Client: What are we starting from, and how does it sit?

Consultant: The target is a DRBM domain-containing protein from Rhizoctonia solani, possibly a single domain of it, and the design is a 65-residue helical minibinder.

Target: MPSNNIWTLRIDPAKNNWLEKLNEWAQIFKTSVDWEVISSTNEDKQIVHSAIPTIRGIRMSDCTGYGSSKKAAKNDAAKKLSDQERLVRYN

Starting binder: SREQELYIKNIIKKTRQLQGLRAKLAGAGGATARSIQEDIDDVEENIEILTTQLTEAIMRAIAAQ

Modelled complex:
């Protein structure tokens, strides 16, 4: 039975819009997600971004997202935040 | 070198992407234009990173001669 406090993001599978839904959660509960983005290159010298979320001063490095764009990296992190049940209702 | 060739290949790819974004921006307004501009800024930053890495790779190769 899931905790009554846990907020699971509900995305449109056609849009894969995890980041959009995370921003909606933040707006509903009047909080913010701060991002630390690190850009690097892989073995094929392609740009890879990592995005580490911080919520209410808690840096969640275990929910780091990766992607070929900053938006994609943040979207990946948003999915991990939801999958790992790190999002809660604040009242 | 292979490293230099990969950087050049990826810079060319990003430059083509940037040209496409600039063409889209010319026909856009409002929120769509702001979103395209953010994408342009990201691609420009990526080209700068790749160019810096290519320059460093060239300088390493010169220093090794």
């Amino acid at each position: 039975m899931p905790s009554n406090n846990i907020w699971t993001l509900r995305i449109d599978p056609a849009k894969n819009n995890w980041l959009e839904k995370l921003n909606e959660w933040a707006q509903i509960f009047k909080t913010s997600v701060d991002w630390e983005v690190i850009s690097s290159t892989n073995e094929d010298k392609q740009i890879v971004h990592s995005a580490i979320p911080t919520i209410r001063g808690i840096r969640m490095s275990d929910c780091t997202g990766y992607g070929s764009s900053k938006k994609a990296a943040k979207n990946d992190a948003a999915k991990k935040l939801s999958d790992q049940e790190r999002l809660v209702r604040y009242n | 070198s292979r490293e230099q060739e990969l950087y050049i290949k990826n810079i060319i790819k990003k430059t083509r992407q940037l040209q496409g974004l600039r063409a889209k921006l010319a026909g856009a307004g409002g929120a769509t234009a702001r979103s395209i501009q953010e994408d342009i800024d990201d691609v420009e930053e990526n080209i700068e990173i790749l160019t810096t890495q290519l320059t460093e790779a060239i300088m390493r190769a010169i220093a090794a001669q």

Every structure and verdict here comes from computation, not from measured affinities. On the binder's first helix, E3, L6 and Y7 surround target K45, with E3 forming a salt bridge. Binder N10 hydrogen-bonds to the backbone of target D44 and K45 and rests against Q46. On the second helix, N46, I49 and L50 cover target I47, while binder D39, D42 and E45 face target K70 and K71.

Client: Take a candidate with Y to F at position 7 and N to L at position 46. If built, would it beat the starting binder?

Consultant: Probably not; it is predicted to fall far short. Binder Y7 lay against target K45 and binder N46 against target I47, but now no reliable pose emerges. Both mutations remove polar groups, and either could be responsible.

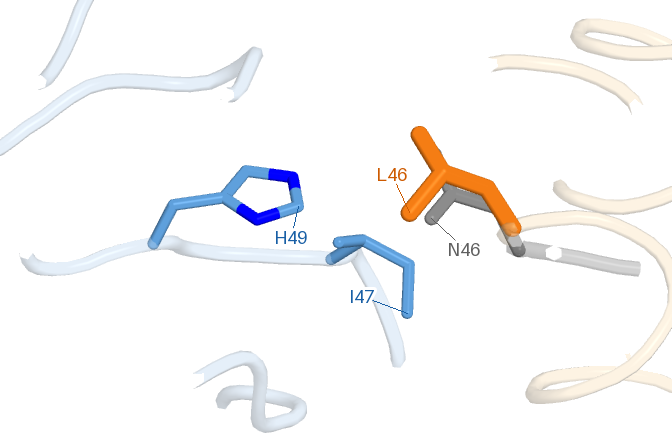
N to L at position 46 near target I47 and H49, with the old side chain gray, the new one orange and target residues blue. In every panel, a dashed line is a polar contact in that particular model; only those that persist from model to model count as bonds in the text.

Client: Could N to D at position 46 boost binding?

Consultant: Yes, a large boost is predicted. Binder D46 stays against target I47 and adds a hydrogen bond to target H49. A carboxylate is a good acceptor for histidine, which plausibly explains the gain. This becomes the best design so far.

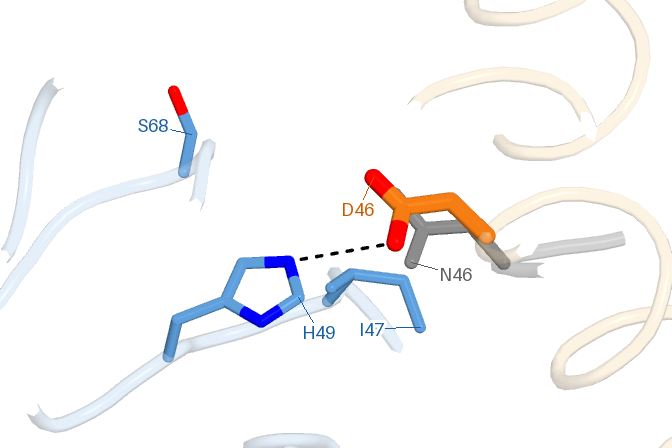
N to D at position 46, with target I47, H49 and S68.

Client: Give me a call on E to Q at position 3 with L to V at position 6: keep, cut or indifferent?

Consultant: Cut; predicted binding worsens sharply. Both residues keep their target neighbors, but neutral Q3 loses the salt bridge to target K45, and valine offers less surface than leucine. A new hydrogen bond from binder Q53 to target T41 evidently doesn't compensate.

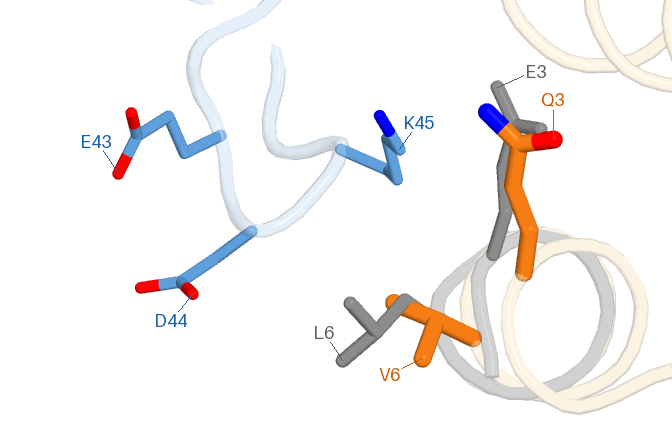
L to V at position 6 and E to Q at position 3, with target E43, D44 and K45.

Client: Would I regret ordering Y to W at position 7 with Q to E at position 53?

Consultant: No, modelled binding improves. The broader W7 ring reaches target T41 as well as K45, while position 53 has no lasting contact before or after. Binder D39 settles against target K71, though binder E3 loses its salt bridge. Neither mutation can claim sole credit, and both carry forward in the best design so far.

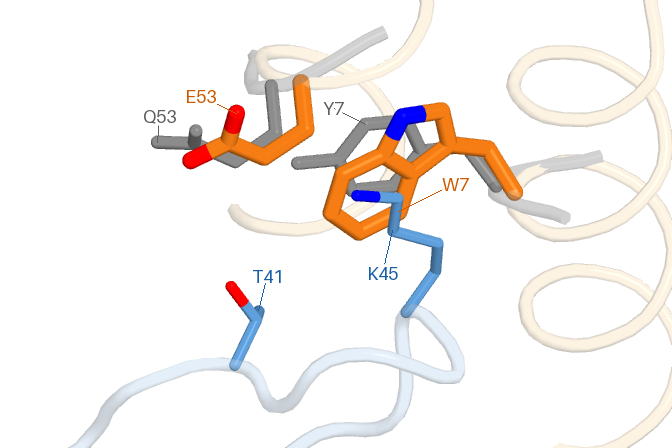
Y to W at position 7 and Q to E at position 53, with target T41 and K45.

Client: Would a candidate with K to R at position 14, D to L at position 39 and L to F at position 50 beat that?

Consultant: Probably not; it is expected to bind far worse, with no dependable placement. Binder K14 bonded to target S68's backbone, D39 paired with target K71, and L50 touched target I47. Leucine cannot form that charge pair, which is one possible cause.

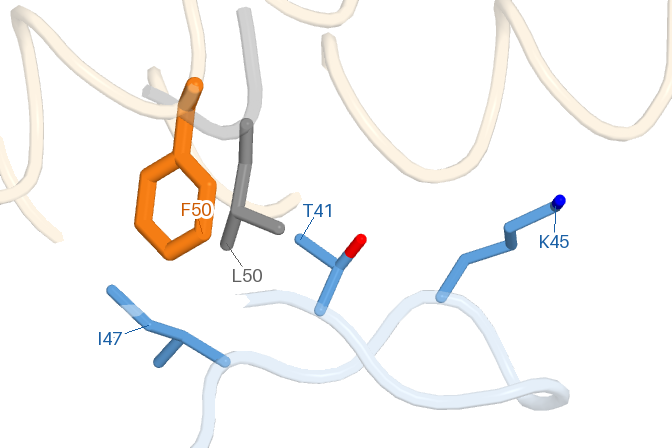
L to F at position 50, with target T41, K45 and I47.

Client: Could E to Q at position 3, D to E at position 39 and I to Y at position 49 strengthen binding?

Consultant: No, a steep drop is predicted. Binder Q3 gains a hydrogen bond to target K45, and Y49 spreads from target I47 onto S40 and T41. But binder E39 only grazes target K71, and S35 loses its hydrogen bond to that lysine. Keeping the charge may not be enough when the side chain lengthens.

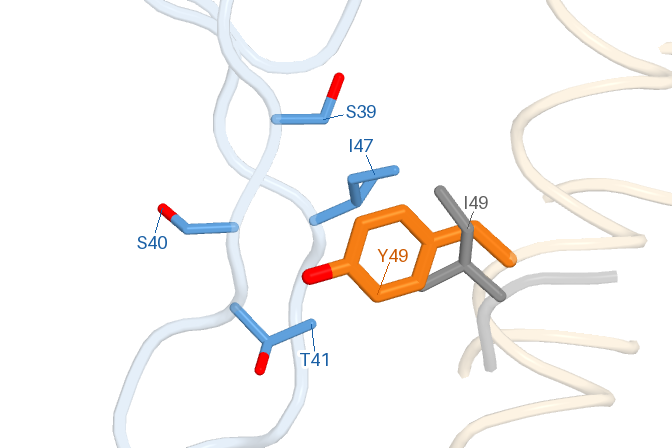
I to Y at position 49, with target S39, S40, T41 and I47.

Client: Keep or cut K to R at position 14, E to A at position 38 and L to Q at position 50?

Consultant: Cut; computed binding is much weaker. Binder R14 and Q50 preserve the old contacts, and position 38 has no steady one either way. Binder E3 regains its salt bridge, but N10 loses touch with target Q46, and the hold on target K71 loosens. Polar glutamine may be a poor partner for target I47.

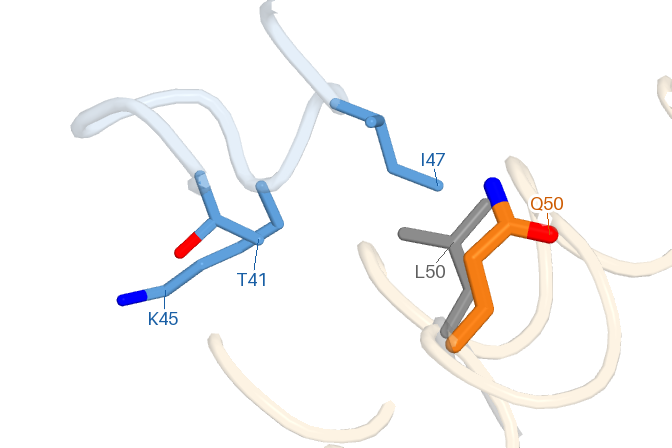
L to Q at position 50, with target T41, K45 and I47.

Client: Is I to L at position 49 something I'd regret?

Consultant: Not really; predicted binding is about unchanged. Leucine sits against target I47 as isoleucine did, with similar size and hydrophobicity. The best design so far keeps I49.

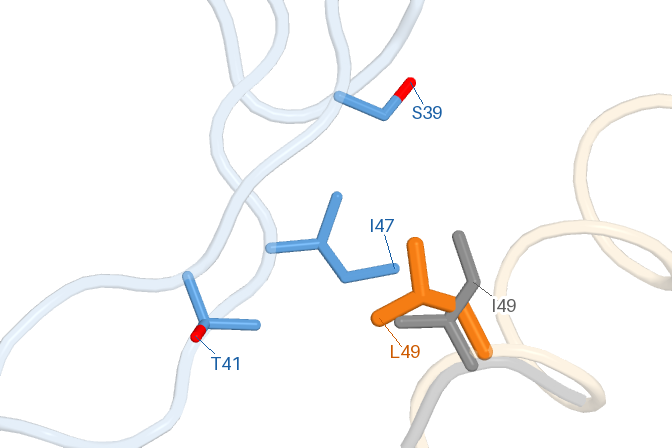
I to L at position 49, with target S39, T41 and I47.

Client: Suppose we built L to V at position 6, K to R at position 14 and D to E at position 39. Would it come out ahead?

Consultant: Probably not; it trails badly in the predictions. Binder V6 still meets target K45, but R14 loses the bond to target S68 and only brushes I47, and E39 lets go of target K71. Binder N10 and S35 also lose hydrogen bonds, though E53 gains one to target T41. Both helices seem less well anchored.

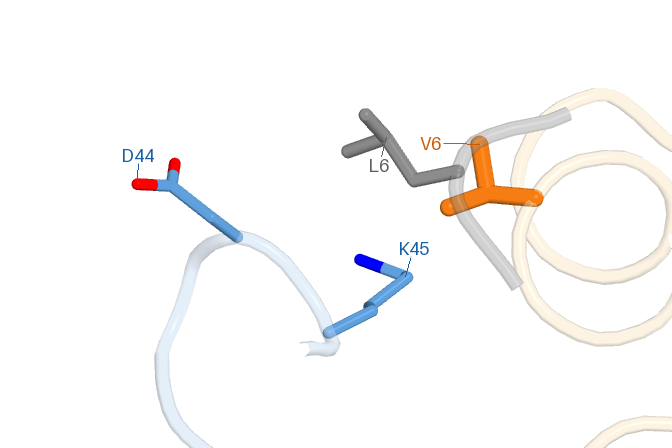
L to V at position 6, with target D44 and K45.

Client: Could E to D at position 3, K to P at position 14 and L to M at position 50 improve binding?

Consultant: No, expect a large loss. Binder D3 adds a salt bridge to target K45 and M50 stays on target I47, but P14 loses the bond to target S68, and N10 leaves target Q46. Proline may also distort the first helix.

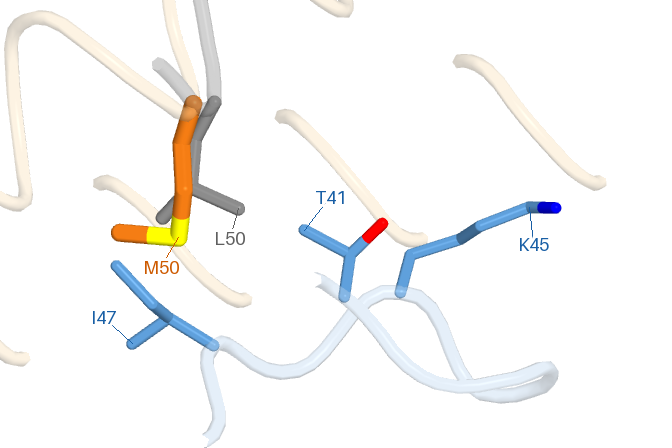
L to M at position 50, with target T41, K45 and I47.

Client: What's your call on L to E at position 6 with N to Q at position 10?

Consultant: Cut; predicted binding worsens. Binder E6 touches target K45 as leucine did, without forming a salt bridge. Q10 remains against target K45 and Q46 but loses the backbone hydrogen bonds, perhaps because its amide reaches too far.

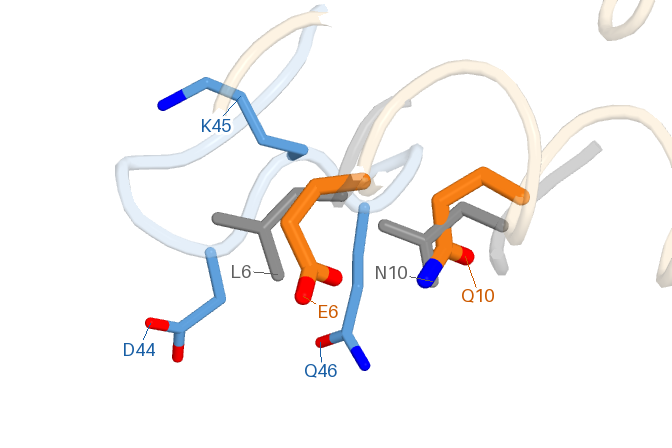
N to Q at position 10 and L to E at position 6, with target D44, K45 and Q46.

Client: Would I regret S to Q at position 35, D to M at position 42 and L to M at position 50?

Consultant: Probably; predicted binding is far worse, and the pose is uncertain. Binder S35 bonded to target K71, D42 skimmed target K70, and L50 met target I47. Removing an acid near those lysines might hurt, but the three effects can't be separated.

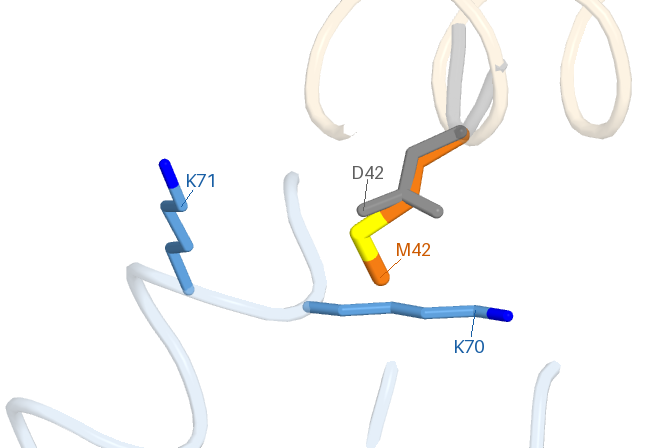
D to M at position 42, laid onto the earlier design's pose, with target K70 and K71.

Client: Would E to I at position 3, N to Q at position 10 and I to Y at position 49 beat the best design so far?

Consultant: Probably not; it is modelled as far weaker. Binder I3 hardly reaches target K45, Q10 again misses the backbone bonds, and D39 fits less closely against target K71. Y49 keeps target I47, touches S39 and S40, and bonds to S39's backbone, apparently without making up the loss.

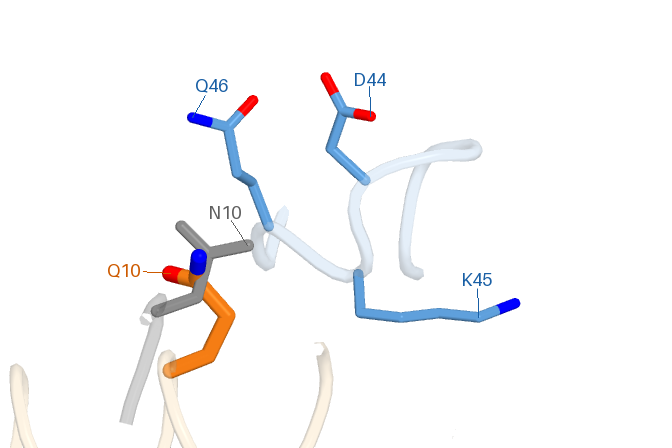
N to Q at position 10, with target D44, K45 and Q46.

Client: Could N to K at position 10, D to N at position 39 and I to E at position 49 boost binding?

Consultant: No, binding likely falls sharply, and no convincing pose is predicted. These mutations replace the amide holding the target's backbone, neutralize target K71's partner, and put a charge where hydrophobic target I47 sat. Any of them could hurt.

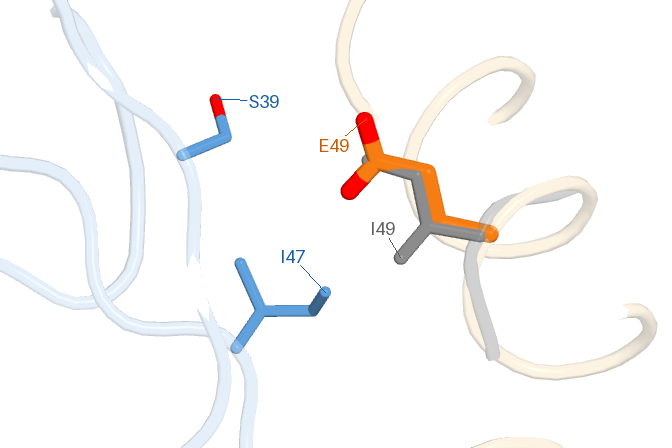
I to E at position 49, laid onto the earlier design's pose, with target S39 and I47.

Client: Keep or cut E to R at position 45, I to L at position 49 and L to F at position 50?

Consultant: Cut; predicted binding is much worse, with no trustworthy pose. Leucine at 49 was tolerated alone, so suspicion falls on the others. Binder R45 could repel target K70, which E45 paired with, and F50 could crowd target I47.

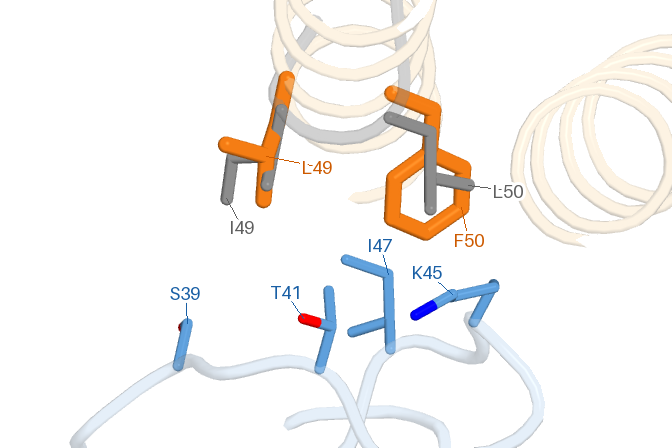
L to F at position 50 and I to L at position 49, laid onto the earlier design's pose, with target S39, T41, K45 and I47.

Client: Would I regret ordering S to D at position 35?

Consultant: Not really; computed binding stays about level. Serine's hydrogen bond to target K71 gives way to a glancing contact, so that bond looks dispensable, or the added charge offsets its loss. Binder S35 stays.

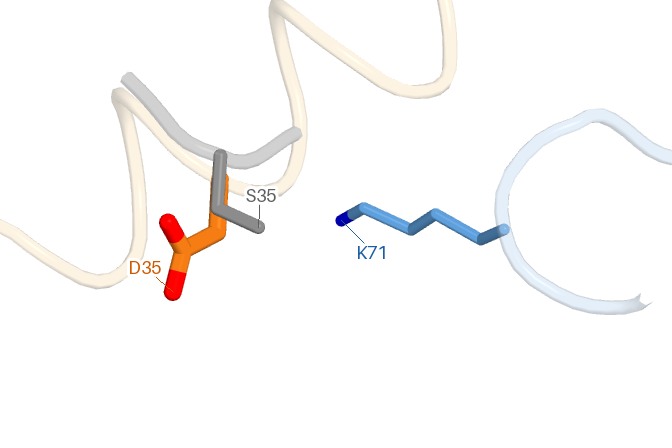
S to D at position 35, with target K71.

Client: If built, would S to W at position 35, D to L at position 46 and L to I at position 50 come out ahead?

Consultant: Probably not; it is predicted to fall far behind, without a credible pose. The side chains that bonded to target K71 and H49 become larger and hydrophobic, and a partner of target I47 changes shape. Both candidates with leucine at 46 fare badly, though neither isolates it.

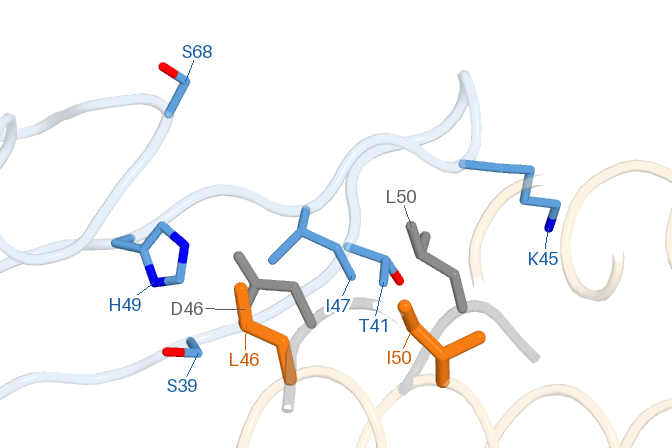
D to L at position 46 and L to I at position 50, with target S39, T41, K45, I47, H49 and S68.

Client: Could W to Y at position 7, E to D at position 45 and D to S at position 46 boost binding?

Consultant: Yes, predicted binding improves. Binder Y7 keeps target K45 but drops T41, D45 retains the salt bridge to target K70, and S46 touches target I47 without bonding to H49. Binder K14 loses its bond to target S68. Meanwhile, binder E3 regains its salt bridge to target K45, E38 forms one with target K71, and S35 adds a backbone hydrogen bond there. Smaller side chains may let the binder reseat against the lysines, but no single mutation is isolated. All three carry forward.

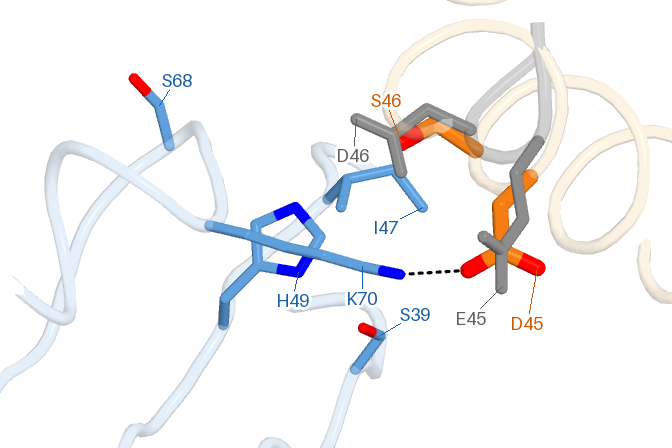
D to S at position 46 and E to D at position 45, with target S39, I47, H49, S68 and K70.

Client: Which design is best overall?

Consultant: That last candidate, with a confident modelled interface and far better predicted binding than the start. Its net mutations are E to D at position 45, N to S at position 46 and Q to E at position 53, where the glutamate now hydrogen-bonds to target T41.

Final binder: SREQELYIKNIIKKTRQLQGLRAKLAGAGGATARSIQEDIDDVEDSIEILTTELTEAIMRAIAAQ

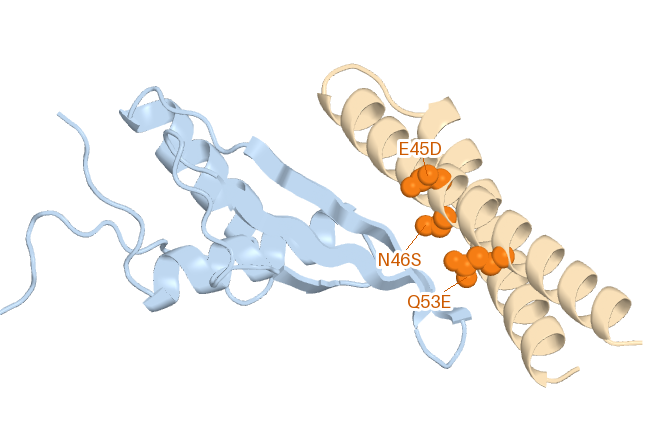
The whole final complex, with the target pale blue, the binder pale orange and side chains that differ from the start as orange spheres.

Client: So what does this target want from a binder?

Consultant: The predictions favor acids facing its lysines: binder E3 at target K45, E38 and D39 at target K71, and D42 and D45 at target K70. They favor binder L6 and an aromatic at 7 against target K45, with asparagine at 10 holding the backbone there. Around target I47, they favor isoleucine or leucine at 49, leucine at 50, lysine at 14, and a small polar residue at 46, aspartate or serine.

They disfavor lengthening binder N10 or D39, removing acids near the lysines, leucine at 46, proline at 14, and aromatics at 49 or 50. Those warnings come from combined mutations, so each is tentative.